# Nanobody edits against a BrnT family toxin

The target is a bacterial BrnT family toxin: MPDVNHILNEILFEWDSRKATTNLRKHGVRLELACEVFFDPFLYVVDEHEYVADELREKVIGLTRDWQLIFVVYVMREDRIRLVSAREATAAERMLYENQ

The starting nanobody, numbered sequentially along its chain: EVQLLESGGGEVQPGGSLRLSCAASGFLFSSKVMSWYRQAPGKQREWVSTISSGGRTFYAESVKGRFTISRDNAKNTLYLQMSSLRAEDTAVYYCAAGNIVSILSPKGSADDVLYWGQGTLVTVKP

Modelled complex:
């Protein structure tokens, strides 16, 4: 399955379509929705990152437009953000976001 | 109140080095993309360098190999180590903070900056 491209507020996001289907089934979160957190002015970057296949995976917690708190794993590419996965934040992650 | 306070500017001979610092307060520094911009007399402000919250760095072609951007999240401080300075590097240097997505606007677009510093002058003598 090819990559999906999604533009929100003139920013290009991308993801693997098979992973998006799996993410929706496992976590109930559409990756289109997860893109919204990147425009939360209080977006919280989790100070824990890892390299996978020589790409830095970064983690953020932020609110969607409908005030859902989402944990997102992404890779910054030169001209886009590649989403890896997204799920609702845990109680502990909510505390990090709220106490920032 | 959000503040970005640059320091470390001054006069230097061609080929010299300077280290700029930017002390940040009033926002969650570790969650912002941090950048340096500069503005030479009579010119538009131009992007110099950006560092992501995770430490990935980006540079304008004109400064690659000569400038190093870094950050210390524990101290809420952004740095720019400048070396091999040239007359064309003379400018007021500005610290800037943006959301993660600001790095992806037309490279270094100032329109996506959330917060600006007041600037520190760097003069490279002819």
């Amino acid at each position: 399955m090819p990559d999906v491209n999604h533009i929100l507020n003139e920013i290009l996001f991308e993801w693997d379509s098979r992973k998006a289907t799996t993410n929706l089934r496992k976590h109930g979160v559409r990756l289109e929705l997860a893109c919204e957190v990147f425009f939360d002015p209080f977006l919280y970057v989790v100070d824990e990152h890892e390299y996978v296949a020589d790409e830095l995976r970064e983690k953020v917690i932020g609110l969607t437009r409908d005030w859902q708190l989402i944990f997102v794993v992404y890779v910054m590419r030169e001209d886009r953000i590649r989403l890896v996965s997204a799920r609702e934040a845990t109680a502990a992650e909510r505390m990090l976001y709220e106490n920032q | 109140e959000v503040q970005l306070l640059e320091s470390g500017g001054g006069e230097v001979q061609p080929g010299g080095s300077l280290r700029l610092s930017c002390a940040a307060s009033g926002f969650l520094f570790s969650s912002k993309v941090m950048s340096w911009y500069r503005q030479a007399p009579g010119k538009q402000r131009e992007w110099v360098s950006t560092i992501s919250s995770g430490g990935r760095t980006f540079y304008a072609e004109s400064v690659k190999g000569r400038f190093t951007i870094s950050r210390d999240n524990a101290k809420n401080t952004l740095y720019l180590q400048m070396s091999s300075l040239r007359a064309e590097d003379t400018a007021v240097y500005y610290c800037a903070a943006g959301n993660i997505v600001s790095i992806l606007s037309p490279k270094g677009s100032a329109d996506d900056v959330l917060y600006w510093g007041q600037g520190t002058l760097v003069t490279v003598k002819p």

All structures and binding effects here, however plausible, are computed predictions rather than measurements.

## CDR1 and CDR3

Step 1 is Ser31Asn + Ile100Val. The binder's Ser31, in CDR1, rests against target Tyr44 and Val45 and hydrogen-bonds to the Val45 backbone, while its Ile100, in CDR3, meets target Phe38, Leu43 and Tyr74. The variant is predicted to bind better and becomes the working design. Both positions keep their partners, and Asn31 adds a hydrogen bond to the target's Leu43 backbone, although binder Leu28 loses its contacts. The amide's longer reach may help, but neither edit can be credited separately.

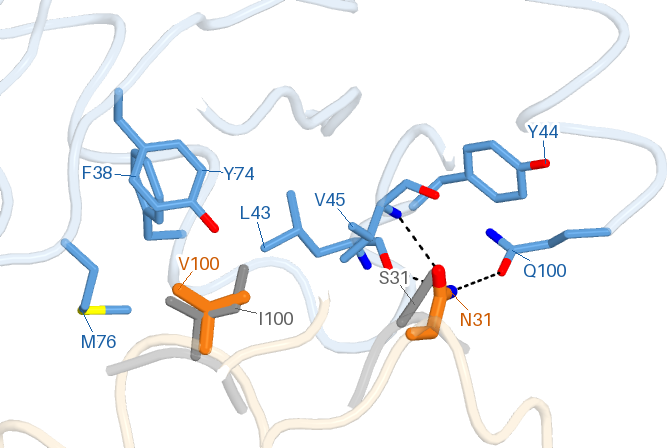
Ser31Asn + Ile100Val, with old side chains gray, new ones orange and target residues, including Phe38, Leu43 and Val45, blue. In every panel, a dashed line is a polar contact in that particular model; the text goes by what most predictions agree on, which may be fewer bonds.

Step 2, Lys107Asn, replaces a CDR3 lysine that grazes target Glu78. Predicted binding is worse, so the lysine stays. Asn107 finds no lasting partner, and hydrogen bonds to target Leu43 and Glu58 disappear elsewhere. A positive charge near Glu78 may be useful even without close contact.

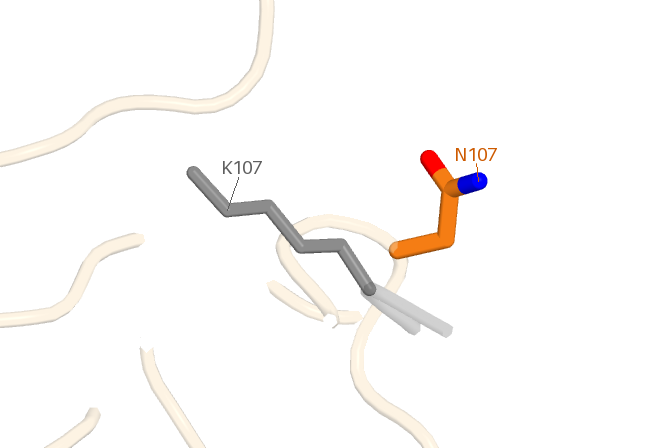
Lys107Asn, with the old binder laid onto the new pose and no target residue close enough to draw.

Step 3 is Ser30Ala, at a CDR1 serine that brushes target Val45. The variant is predicted to bind about as well and is not adopted. Ala30 makes no stable contact, and binder Asn31 loses its bond to target Leu43, suggesting that neither interaction is essential.

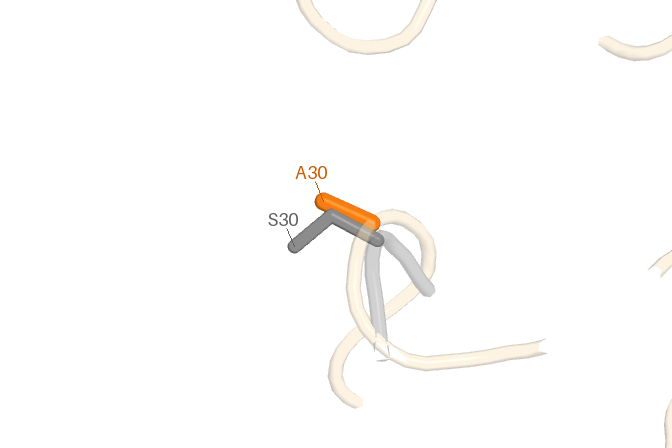
Ser30Ala, with no target residue close enough to draw.

Step 4 is Asn31Trp + Arg56Trp. Binder Asn31 hydrogen-bonds to the target backbone at Leu43 and Val45, and Arg56, in CDR2, does so at Met76. The pair is predicted to bind far worse and is dropped. No reliable bound arrangement emerges. Bulky indole rings may fit poorly against the target backbone, though either edit could be responsible.

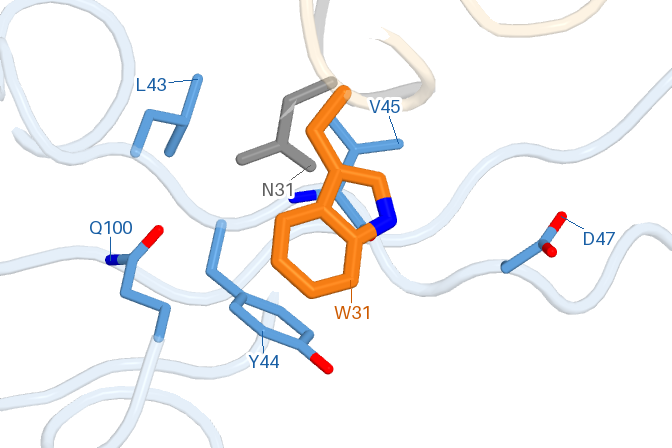
Asn31Trp beside target Leu43, Tyr44 and Val45.

Step 5, Ser105Gln, lengthens a CDR3 residue in slight contact with target Ile11. Predicted to bind better, this variant becomes the working design. Gln105 has no persistent partner in this model, so the contacts do not explain the gain.

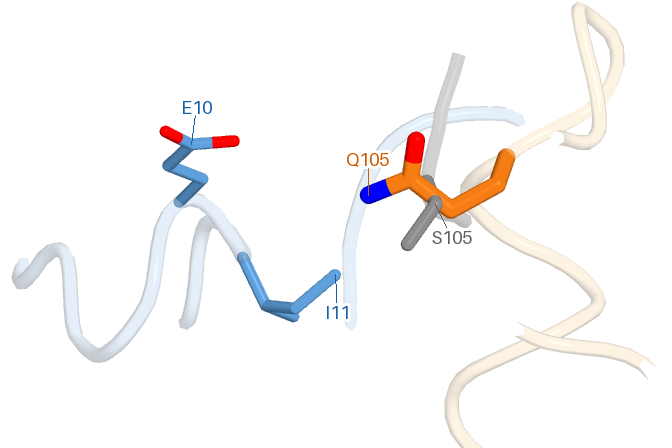
Ser105Gln near target Glu10 and Ile11.

Step 6 is Asn31Tyr. The binder's asparagine lies against target Tyr44 and Val45, bonds to the Leu43 and Val45 backbone, and now also bonds to target Gln100. With tyrosine the nanobody is predicted to bind far worse, so Asn31 remains. The complex cannot be modelled with confidence. This site probably suits a compact polar group and lacks room for a ring.

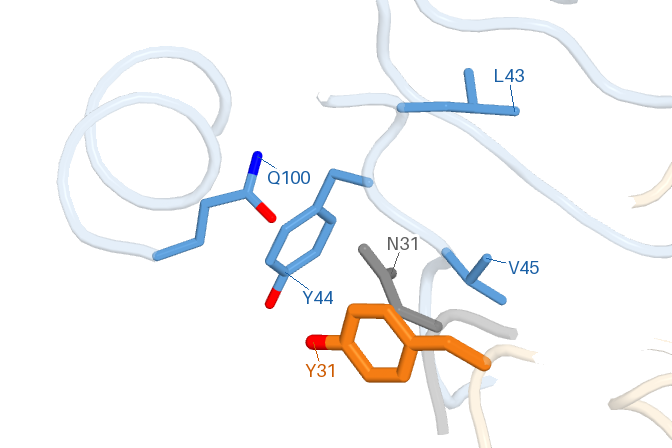
Asn31Tyr beside target Leu43, Tyr44, Val45 and Gln100.

Step 7 is Asn31Val + Leu104Asp. Binder Asn31 has the contacts just described, while Leu104, in CDR3, nestles among target Ile11, Met76, Asp79, Arg80 and Ile81. Predicted binding is far worse, and neither edit is kept. The binder has no dependable placement. Valine cannot form side-chain hydrogen bonds, and aspartate brings charge into a partly hydrophobic site, so either could do the damage.

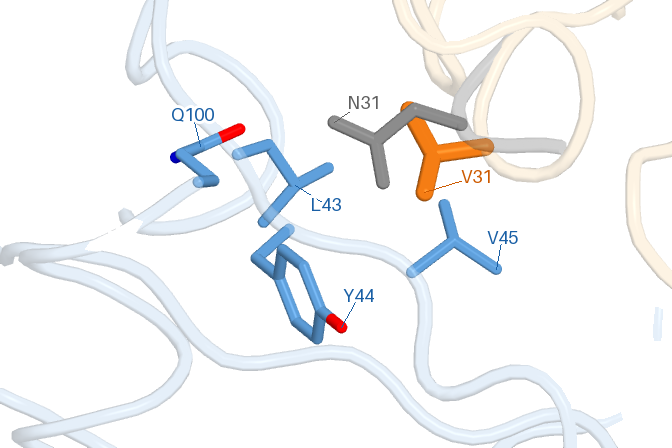
Asn31Val, laid onto the earlier design's pose, near target Leu43, Tyr44 and Val45.

## CDR2 and the patch around target Phe38

Step 8, Arg56Leu, changes a CDR2 arginine that now only skims target Leu56, Glu58 and Met76. The variant is predicted to bind worse and is set aside. The new leucine settles against target Met76, but binder Ser53 loses contact with target Val45. The added packing may not repay the loss of a positive charge near Glu58.

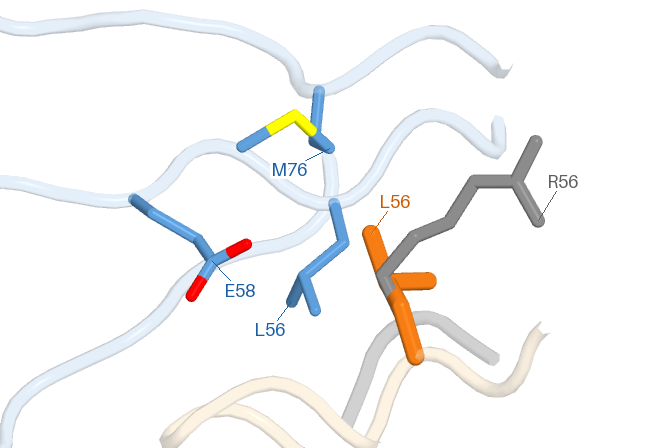
Arg56Leu beside target Leu56, Glu58 and Met76.

Step 9 is Val100Ala, shortening the binder side chain that meets target Phe38, Leu43 and Tyr74. The alanine version is predicted to bind far worse, so valine stays. No convincing complex results. A lone methyl group is probably too small to fill this hydrophobic patch.

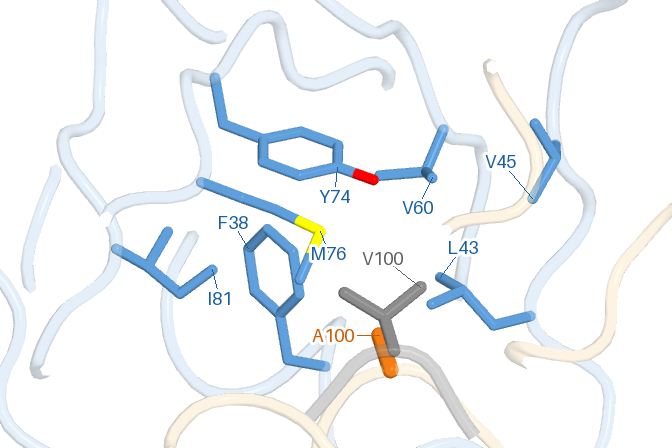
Val100Ala among target residues including Phe38, Leu43 and Tyr74.

Step 10 is Ser53Lys + Val101Met. Ser53, in CDR2, touches target Val45, and Val101, in CDR3, sits against target Ile11 and Phe39. The result is predicted to bind far worse and is discarded. Its position on the target is uncertain. Either longer side chain could crowd the interface, but their effects cannot be separated.

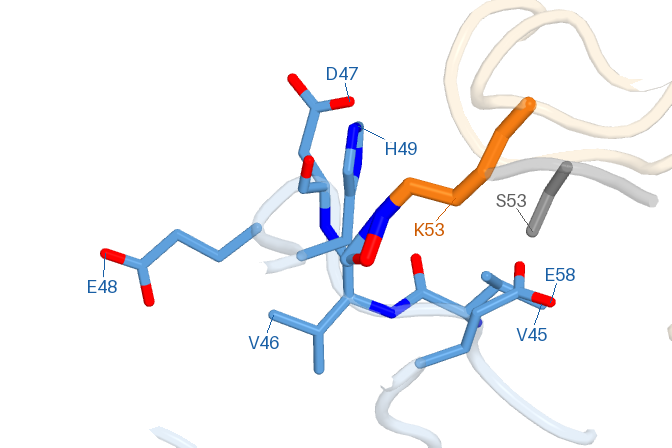
Ser53Lys near target Val45, Asp47, His49 and Glu58.

Step 11, Gly54Ser, adds a side chain where the CDR2 backbone hydrogen-bonds to target Glu58. This nanobody is predicted to bind better and becomes the working design. Ser54 itself only brushes Glu58, but the binder shifts. Its Lys32 now bonds to the target backbone at Pro41, and its Asn99 at Asp40 and Pro41, while bonds to target Leu43, Glu58 and Gln100 are lost. The gain may owe more to this new seating than to the serine's own contact.

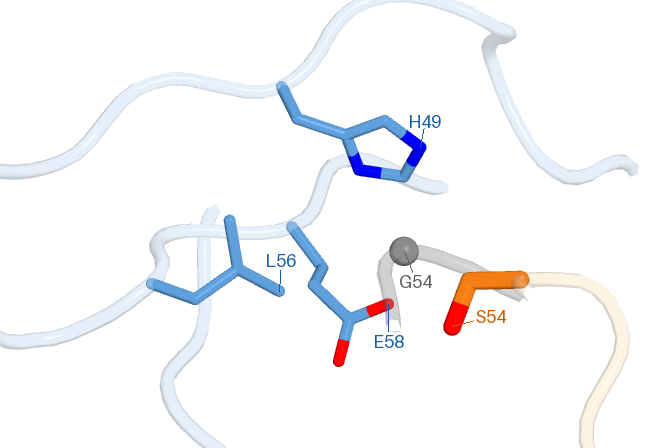
Gly54Ser near target His49, Leu56 and Glu58.

## The target's Pro41 loop and the interface rim

Step 12 is Asn99Val. Besides bonding to the backbone of target Asp40 and Pro41, this CDR3 asparagine leans on target Leu43. Binding is predicted to be far worse, and the edit is rejected. Val99 touches Pro41 but forms neither hydrogen bond, which suggests that the amide helps anchor the shifted binder.

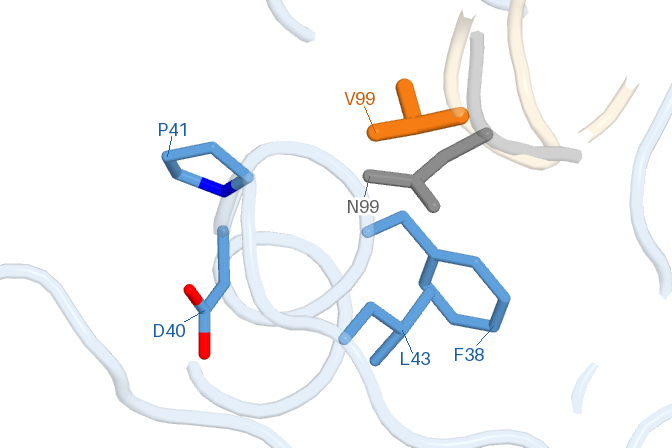
Asn99Val beside target Phe38, Asp40, Pro41 and Leu43.

Step 13 is Ser102Ala + Gln105Ser, both in CDR3. Ser102 has no regular partner, and Gln105 lightly touches target Ile11. Predicted binding is essentially unchanged, and the working design stands. Ala102 remains free of contacts, and Ser105 still grazes Ile11. The advantage of glutamine in step 5 may depend on context, or Ala102 may offset its loss.

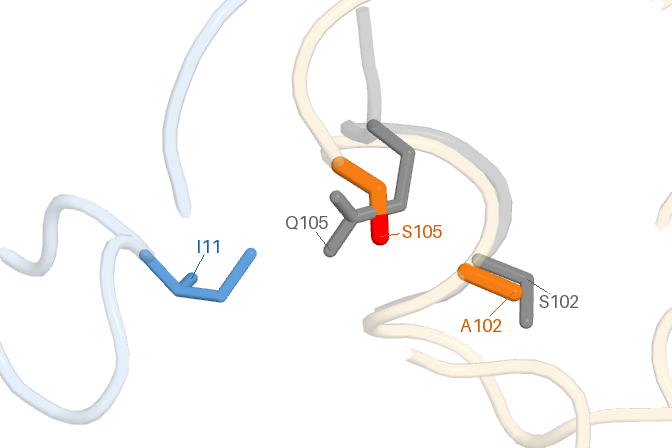
Ser102Ala + Gln105Ser, shown with target Ile11.

Step 14, Phe58Tyr, adds a hydroxyl to a CDR2 ring that currently has no lasting target contact. The tyrosine version is predicted to bind better and is carried forward. Tyr58 also lacks a stable partner, leaving the gain unexplained by contacts.

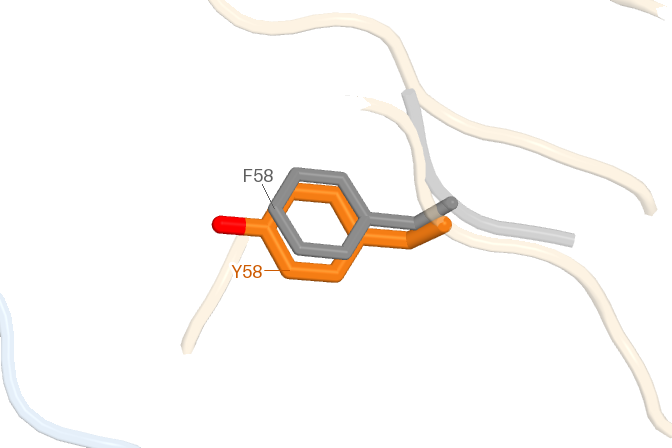
Phe58Tyr, with no target residue close enough to draw.

Step 15 is Leu114His, where CDR3 rests on target Pro41. The variant is predicted to bind worse, so leucine is retained. His114 still meets Pro41, but binder Asn99 loses its bond to that residue's backbone. Nonpolar leucine probably suits the proline ring better and may support the neighboring hydrogen bond.

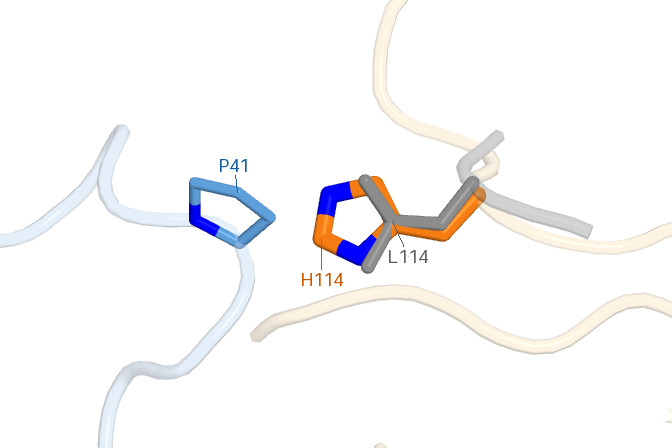
Leu114His beside target Pro41.

## The hydrophobic contacts of CDR1 and CDR3

Step 16 is Leu28Ser + Val100Ile. Binder Leu28 lies against target Tyr44, and Val100 now meets target Phe38, Tyr74 and Met76. The pair is predicted to bind far worse and is not kept. Ser28 only grazes target Gln100, while Ile100 trades Met76 for Leu43. Some contacts form elsewhere, but binder Asn99 and Leu114 lose their hold on target Pro41. Lost packing at position 28, extra bulk at position 100, or both may be the cause.

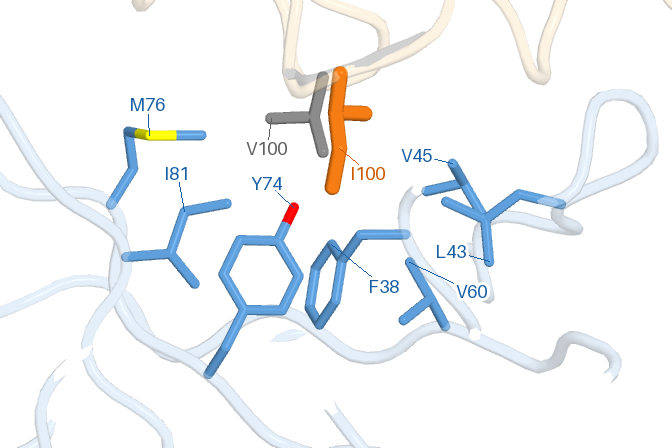
Val100Ile among target residues including Phe38, Leu43, Tyr74 and Met76.

Step 17 is Leu104Asp, at the binder leucine surrounded by target Ile11, Met76, Asp79, Arg80 and Ile81. Predicted binding is far worse, and leucine stays. No trustworthy bound structure emerges. Burying a carboxylate among nonpolar side chains and near Asp79 is probably costly. This edit could account for step 7 by itself, so the effect of Asn31Val remains unknown.

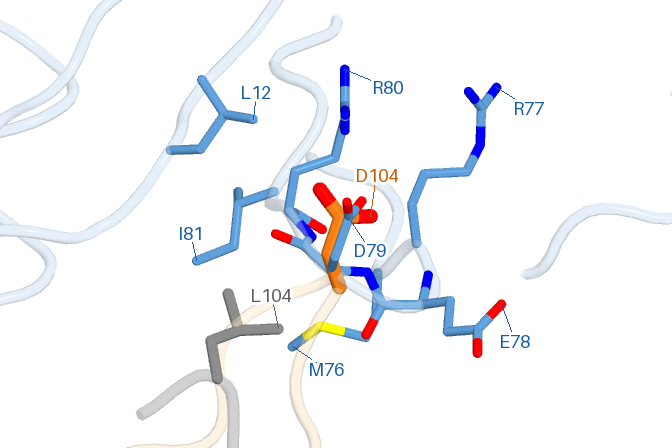
Leu104Asp, laid onto the earlier design's pose, near target Met76, Asp79, Arg80 and Ile81.

## The whole interface

The best design carries Ser31Asn + Gly54Ser + Phe58Tyr + Ile100Val + Ser105Gln. Its interface is modelled with confidence, and it is predicted to bind far better than the start.

Its sequence is: EVQLLESGGGEVQPGGSLRLSCAASGFLFSNKVMSWYRQAPGKQREWVSTISSSGRTYYAESVKGRFTISRDNAKNTLYLQMSSLRAEDTAVYYCAAGNVVSILQPKGSADDVLYWGQGTLVTVKP

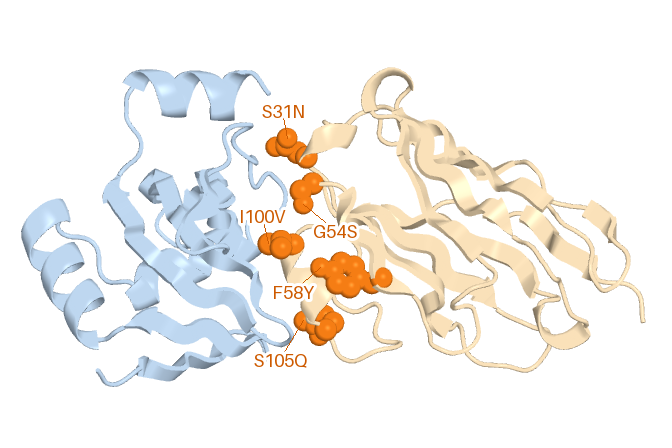
The final complex, with the target pale blue, the binder pale orange and side chains that differ from the start as orange spheres.

The predictions favor a binder whose CDR3 supplies well-sized aliphatic side chains: Val100 against target Phe38, Tyr74 and Met76, Val101 against Ile11, Phe38 and Phe39, Leu104 against Ile11, Met76 and Ile81, and Leu114 against Pro41. Beside these, they favor compact amides at binder positions 31 and 99 that hydrogen-bond to the target backbone. At the binder's rim they favor keeping the positively charged Arg56 and Lys107, along with Ser54, Tyr58 and, less certainly, Gln105, whose direct contacts explain little.

The predictions argue against an aromatic ring at binder position 31, a nonpolar replacement at 99, a side chain as small as alanine at 100, a negative charge at 104 and histidine at 114. Ser53Lys + Val101Met and Leu28Ser + Val100Ile are also strongly disfavored, though that evidence applies only to the pairs.